# Fitting a nanobody to a loop-rich site on an ADP-ribosyl hydrolase

How does a binder grip a surface that mixes oily side chains, positive charges and exposed backbone? That is the problem at this site on ADP-ribosyl-(dinitrogen reductase) hydrolase from Pseudomonadota, made mostly of loops bordered by strands and a helix. The binder is a 114-residue nanobody. All structures and binding outcomes here are computed, not measured.

Target sequence: MAIIISPGIAKKLAEKHGVRPEEVGQCFANRTGKYLLDTRAKHLTNPITRWFISETDQGRKLKVAFIPEGGDTFIRSAFEPDTNEISIYSKYGT

Starting nanobody: QVQLQESGGGLVQAGGSLRLSCAASGSIDSSSGMGWYRQAPGKQREFVAISVLGLTSYAGSVKGRFTISRDNAKNTVYLQMNSLEPEDTAVYYCNVMQDDTDYWGQGTQVTVSA

Modelled complex:
Amino acid sequence: MAIIISPGIAKKLAEKHGVRPEEVGQCFANRTGKYLLDTRAKHLTNPITRWFISETDQGRKLKVAFIPEGGDTFIRSAFEPDTNEISIYSKYGT
Amino acid sequence: QVQLQESGGGLVQAGGSLRLSCAASGSIDSSSGMGWYRQAPGKQREFVAISVLGLTSYAGSVKGRFTISRDNAKNTVYLQMNSLEPEDTAVYYCNVMQDDTDYWGQGTQVTVSA
């Protein structure tokens, strides 16, 4: 069971969001809430993308999106959530 | 563990209708997805429809023709399939997405003849 961040995703996380691979791993380790499903029309894939909000070891709040496949976790994105995303997660993911 | 039992598949002429049902055992909450995928011979399994948090979403190819509904008291999801086309022929799989785990039924064959 591994967290997989492709080189292309890692580059986008760093350049677009300033997110390091270590921070993603910390978010999984620190998670206290549920995984939610991303049901937006453009994200209805097989399997459907999951997402959650958690904190890094330094307290940075991140929304992490991933696809579970074959017992592994393939990262799709990670970035600081806006207030609407935090509210949705608080209501449905906790 | 979640176990799934599909029913309602069969043979139907183009333009016809079928209603699929899937009952789930175990505890299913509203944040879990209940839905349908399908797999035609020689093709990869593709998304059809999902019900989650009181909301529904559909693949573009079935939108307007298929309707998903969910009875939380019975832990059952339904797929009403109207205006069926030969291209809808596939094995239809019931699916529950709970946490990071996908649960699948054994599948039910839907065959749409020209």

Residues are numbered sequentially along each chain, not by an antibody scheme. Each mutant carries one nanobody edit and is compared with the current lead, initially the starting design.

## CDR3 and the target's Arg50

Is predicted binding gained or reduced with p.Asp102Gly?

Result: Reduced. Asp102 in CDR3 forms a salt bridge with target Arg50, which glycine cannot do. The mutant has no reliable modelled pose, so blaming the lost charge pair is an inference.

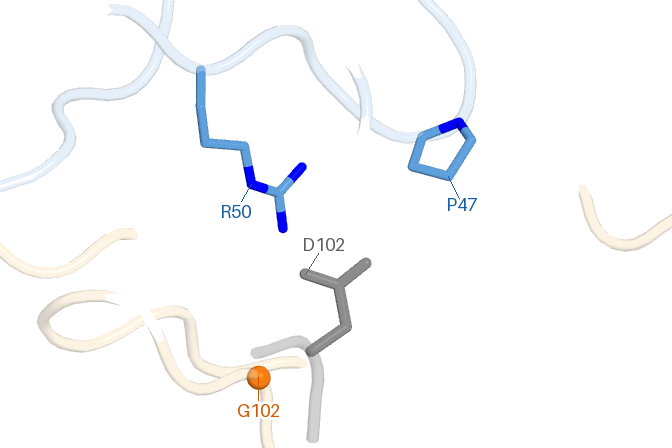
Close-up of p.Asp102Gly with target Pro47 and Arg50, showing the old side chain in gray, the new in orange and target residues in blue. Dashes in these pictures mark polar contacts in a single prediction; some don't hold up in repeat predictions, and the text doesn't count them.

Would you keep the p.Asp99Gly mutant or drop it?

Result: Keep it; predicted binding improves, and it becomes the current lead. Either residue at this CDR3 position makes a backbone hydrogen bond to target Arg50. Binder Met97 now also meets target Arg50 and binder Asp100 reaches target Phe66, although binder Asp29 loses its salt bridge to target Lys34. Glycine's flexibility may let the loop settle more comfortably.

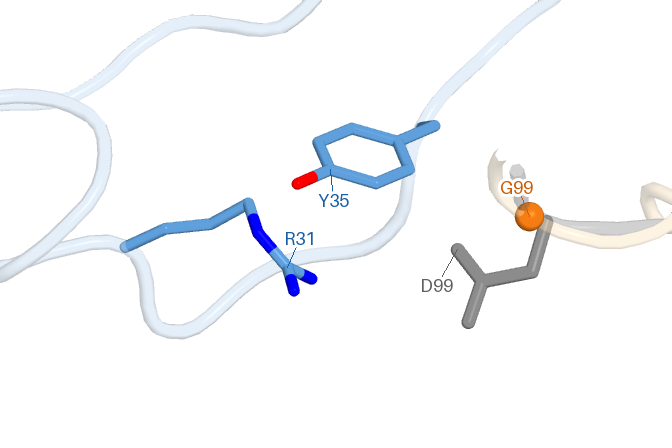
Close-up of p.Asp99Gly with target Arg31 and Tyr35.

I only have budget for mutants predicted to improve binding. Does p.Gly99Pro qualify?

Result: It doesn't; predicted binding falls sharply. Gly99 bonds to target Arg50 through its backbone, whereas the proline mutant cannot be placed with confidence. Proline restricts the backbone and lacks an amide hydrogen, either of which could upset this arrangement.

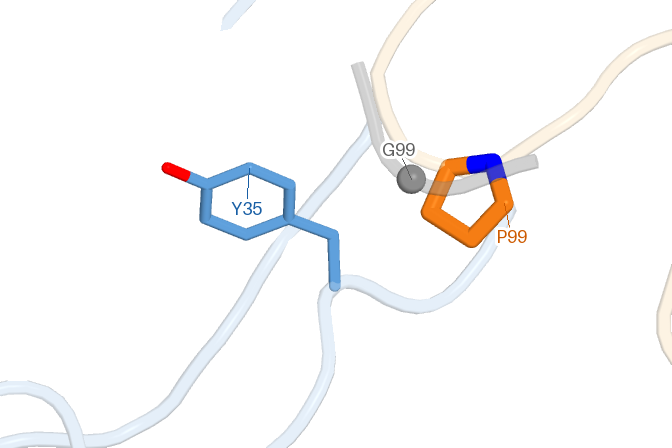
Close-up of p.Gly99Pro with target Tyr35.

## CDR1 and CDR2 along the target's loop

How would p.Gly33Asn change the interaction with the target?

Result: It is predicted to weaken it greatly. Gly33 in CDR1 only grazes target Leu37, and asparagine leaves no dependable pose. There may be no room for a side chain here.

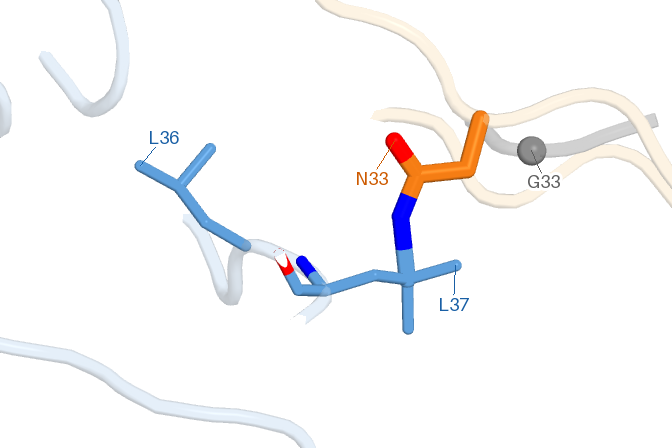
Close-up of p.Gly33Asn with target Leu36 and Leu37.

Does p.Gly33Ala raise or lower predicted binding?

Result: It lowers it steeply. A single methyl group at this spot beside target Leu37 also leaves the pose uncertain. Since polar and nonpolar replacements both fare badly, the position probably needs glycine's small size or backbone freedom.

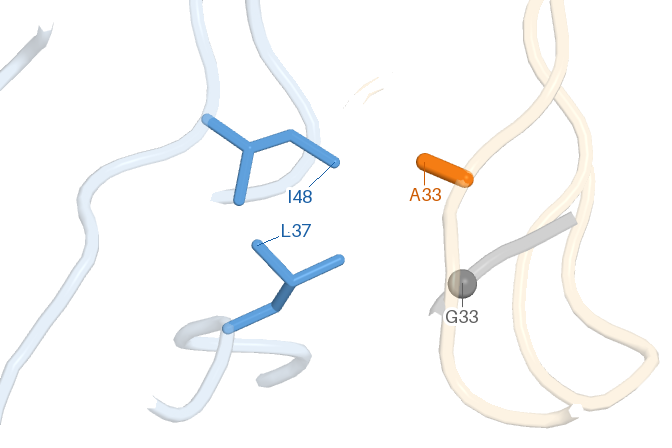
Close-up of p.Gly33Ala with target Leu37 and Ile48.

Should the p.Ser57Thr mutant be kept or dropped?

Result: Keep it; predicted binding improves greatly, making it the current lead. Ser57 in CDR2 hydrogen-bonds to the backbone of target Thr39. Threonine preserves that bond and also rests against target Ala41 and Leu44, while binder Asp100 gains contact with target Pro68. The added methyl group probably supplies nonpolar contact without sacrificing the hydroxyl's role.

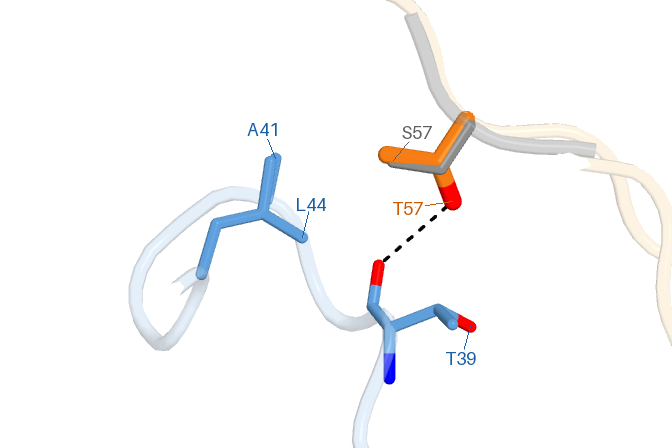
Close-up of p.Ser57Thr with target Thr39, Ala41 and Leu44.

If only predicted gains earn a place, does p.Ser31Val qualify?

Result: It qualifies; modelled binding goes up, and this is now the current lead. Ser31 in CDR1 merely brushes target Lys34, Tyr35, Leu36, Leu37 and Tyr92. Valine settles against Lys34, Leu36 and Tyr92, suggesting that a compact hydrophobic group suits this patch better than a hydroxyl.

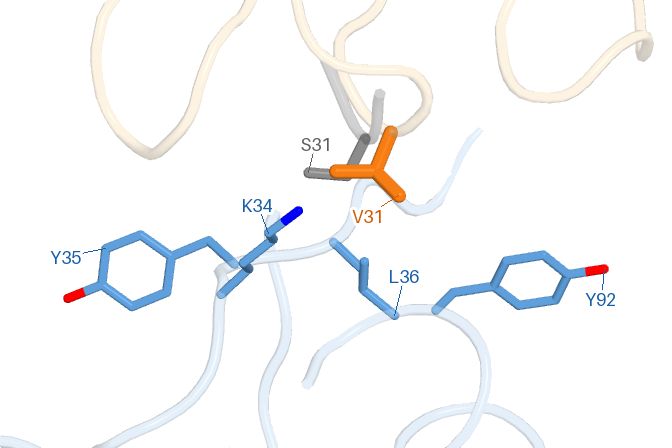
Close-up of p.Ser31Val with target Lys34, Tyr35, Leu36 and Tyr92.

## Contacts at the target's Leu37 and Tyr92

What would p.Met97Asn do to the interaction?

Result: It is expected to strengthen it, and the mutant becomes the current lead. Met97 in CDR3 lies against target Leu37, Ile48 and Arg50; asparagine retains only Leu37. Binder Thr101 gains a backbone hydrogen bond to target Arg50, while binder Asp100 leaves target Phe66. The shorter side chain may give CDR3 room to make that bond.

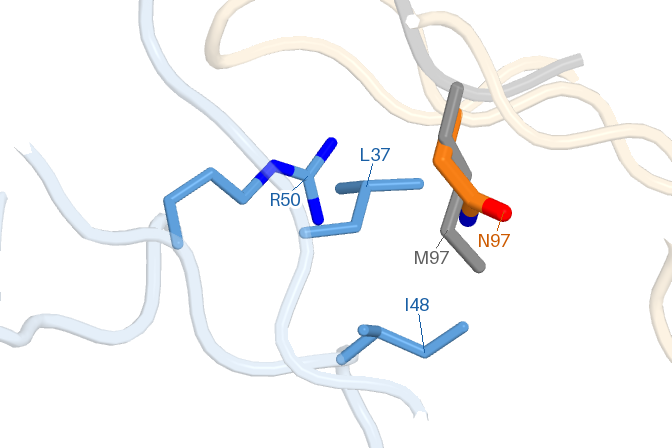
Close-up of p.Met97Asn with target Leu37, Ile48 and Arg50.

Is modelled binding gained or reduced with p.Leu53Phe?

Result: Reduced. Both residues at this CDR2 position lean on target Tyr92, but with phenylalanine, binder Val31 loses its own contact with that tyrosine. The larger ring may disturb a surface that the two binder residues share.

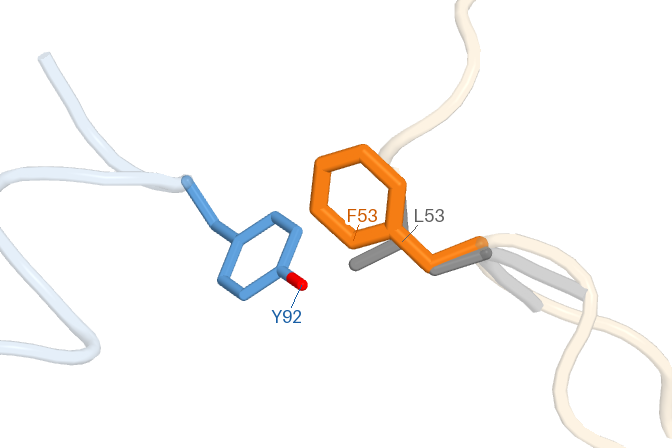
Close-up of p.Leu53Phe with target Tyr92.

## Polar contacts at the target's Thr39 and Arg50

Would you keep or drop the reversion p.Thr57Ser?

Result: Drop it; predicted binding suffers. In the current lead, Thr57 bonds to the backbone of target Thr39 and contacts target Ala41. Serine only skims both, so the methyl group may also help hold the hydroxyl in position.

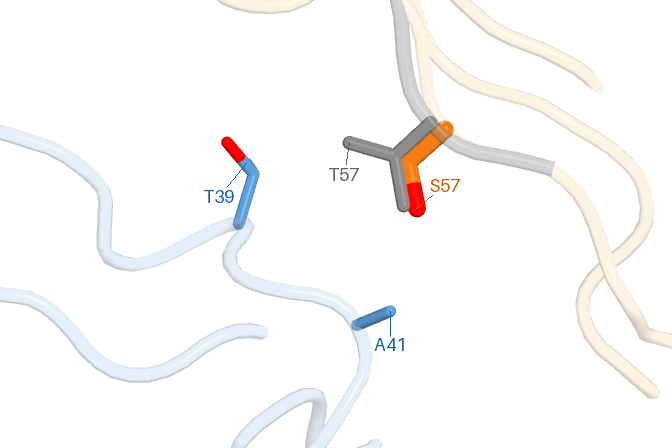
Close-up of p.Thr57Ser with target Thr39 and Ala41.

On a budget reserved for predicted improvements, does p.Asp102Gly qualify when made in the current lead?

Result: It doesn't; modelled binding goes down. The salt bridge to target Arg50 gives way to a faint touch. Binder Asn97 now hydrogen-bonds to that arginine and lies against it, but this apparently cannot replace the charge pair.

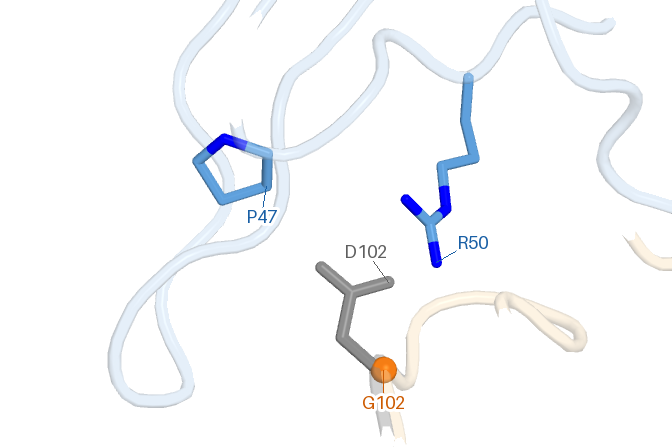
Close-up of p.Asp102Gly with target Pro47 and Arg50.

How would p.Thr57Lys affect the interaction?

Result: It is predicted to weaken it severely. Lysine reaches target Leu44 but gives up threonine's bond to target Thr39 and its contact with Ala41. Binder Ile50 also loses touch with target Thr39. A long, charged chain seems poorly suited to this close approach to the target's backbone.

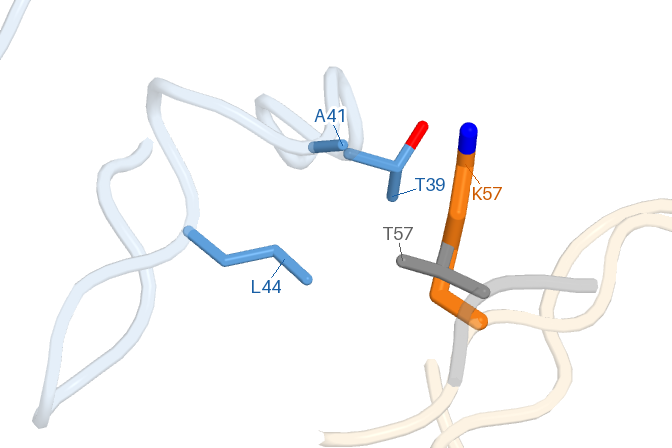
Close-up of p.Thr57Lys with target Thr39, Ala41 and Leu44.

## CDR3 and CDR1 around the target's Tyr35

Is predicted binding gained or reduced with p.Asn97Ala?

Result: Neither; it is about the same, so the current lead keeps Asn97. Alanine touches target Leu37 as asparagine does, and binder Asp100 regains target Phe66. Asparagine's advantage over methionine therefore probably reflects its smaller size more than its amide.

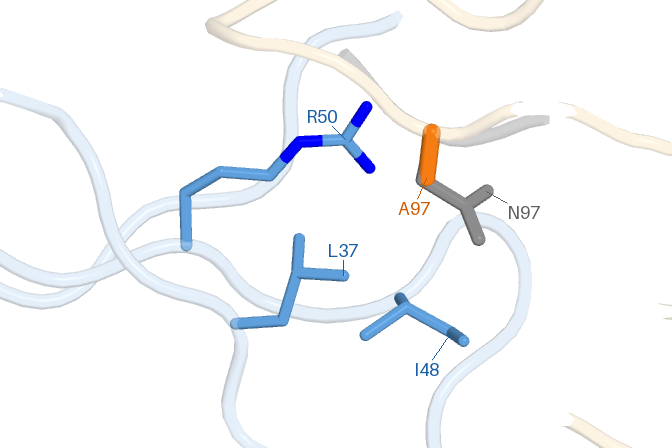
Close-up of p.Asn97Ala with target Leu37, Ile48 and Arg50.

Is the p.Asp100Asn mutant one to keep or to drop?

Result: Drop it; predicted binding suffers badly. Both residues at this CDR3 position rest on target Tyr35, but the binder's pose shifts. Their shapes are nearly identical, so the negative charge may matter, although Asp100 shows no salt bridge.

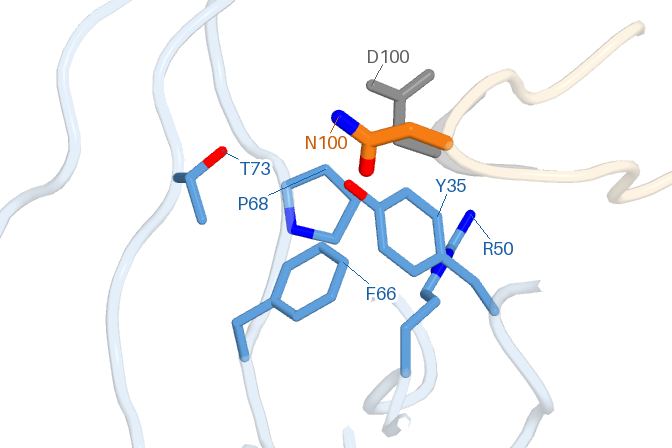
Close-up of p.Asp100Asn with target Tyr35, Arg50, Phe66, Pro68 and Thr73.

I can fund only mutants expected to bind better. Does p.Val31Leu qualify?

Result: It doesn't; predicted binding declines. In the current lead, Val31 contacts target Leu36 and Tyr92, and leucine keeps both while adding Lys34. These contacts don't explain the decline, though valine's compact shape may simply fit better.

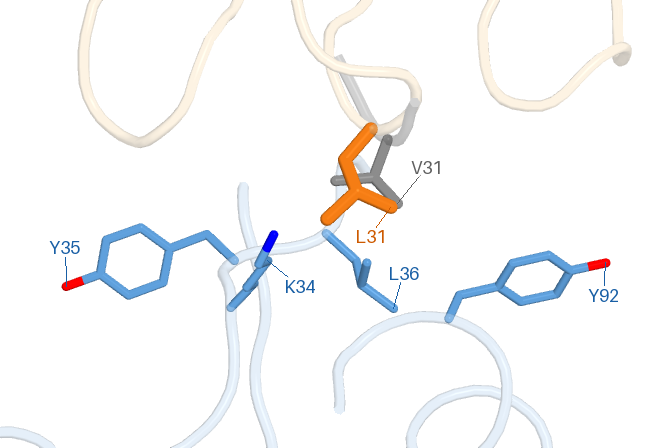
Close-up of p.Val31Leu with target Lys34, Tyr35, Leu36 and Tyr92.

How would p.Asp102Trp change the interaction?

Result: It is expected to weaken it substantially. Tryptophan trades the salt bridge with target Arg50 for contact with target Asn46 and Pro47. Binder Asn97 gains hydrogen bonds to target Arg50 and the backbone of target Ile48, and also rests on Ile48. As with glycine, new contacts seem unable to offset the missing charge.

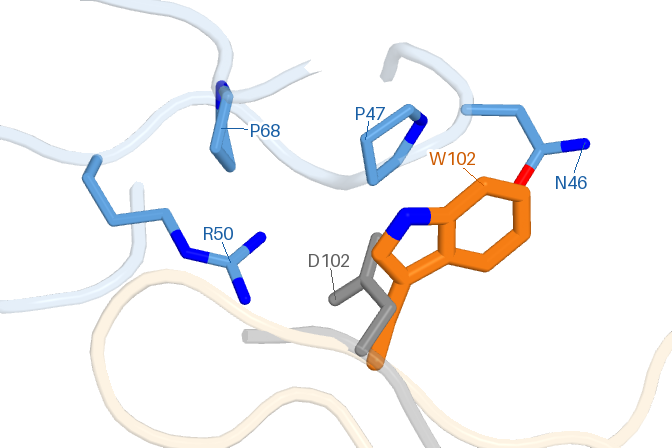
Close-up of p.Asp102Trp with target Asn46, Pro47, Arg50 and Pro68.

Does p.Asp100Ser raise or lower predicted binding?

Result: It lowers it sharply. Serine still lies against target Tyr35, as aspartate does, so the contacts offer no explanation. Both neutral replacements fare badly, which again suggests a role for the charge.

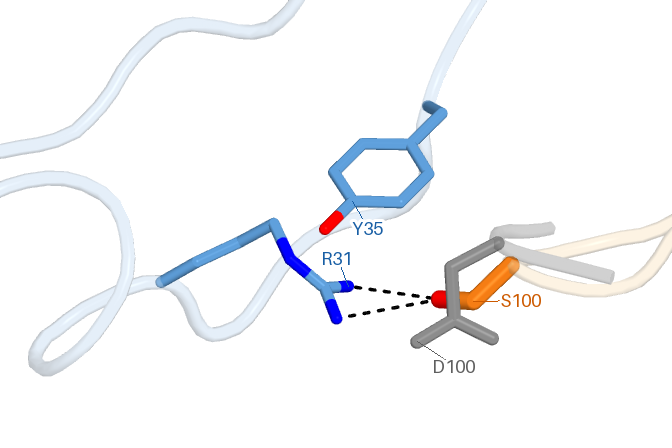
Close-up of p.Asp100Ser with target Arg31 and Tyr35, the old binder laid onto the new pose.

## The interface as a whole

The best design carries p.Ser31Val, p.Ser57Thr, p.Met97Asn and p.Asp99Gly. It is predicted to bind far better than the starting nanobody, and its interface is modelled with confidence.

Final nanobody: QVQLQESGGGLVQAGGSLRLSCAASGSIDSVSGMGWYRQAPGKQREFVAISVLGLTTYAGSVKGRFTISRDNAKNTVYLQMNSLEPEDTAVYYCNVNQGDTDYWGQGTQVTVSA

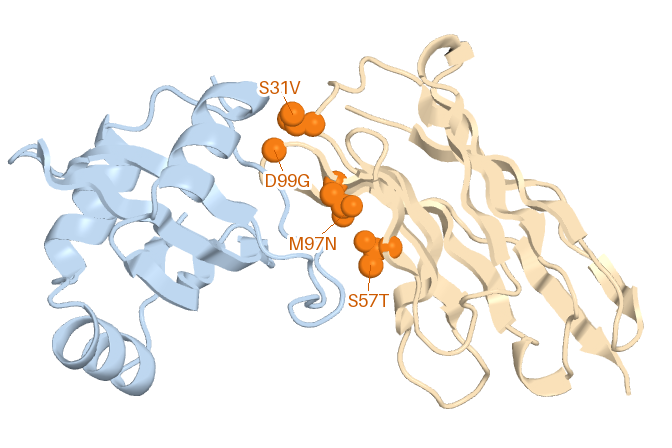
The whole final complex, with the target in pale blue, the binder in pale orange and side chains that differ from the start as orange spheres.

What does this target want from a binder? The predictions favor a CDR3 that holds target Arg50 through a salt bridge from Asp102 and backbone hydrogen bonds from Gly99 and Thr101. Alongside, they favor aspartate at binder position 100 against target Tyr35, and a small residue, asparagine or alanine, at 97 against target Leu37.

Elsewhere they favor modest side chains. Binder Thr57 offers a hydroxyl to the backbone of target Thr39 and a methyl group near Ala41. Binder Val31 covers target Leu36 and shares target Tyr92 with binder Leu53. Binder Ile50 and Val52 on target Thr39, and framework Phe47 on target Leu44, add hydrophobic contact, though no mutant tests them.

The predictions argue against removing the charge at binder position 100 or 102, adding a side chain at 33, placing proline at 99, using serine or lysine at 57, or going larger than valine at 31 or leucine at 53.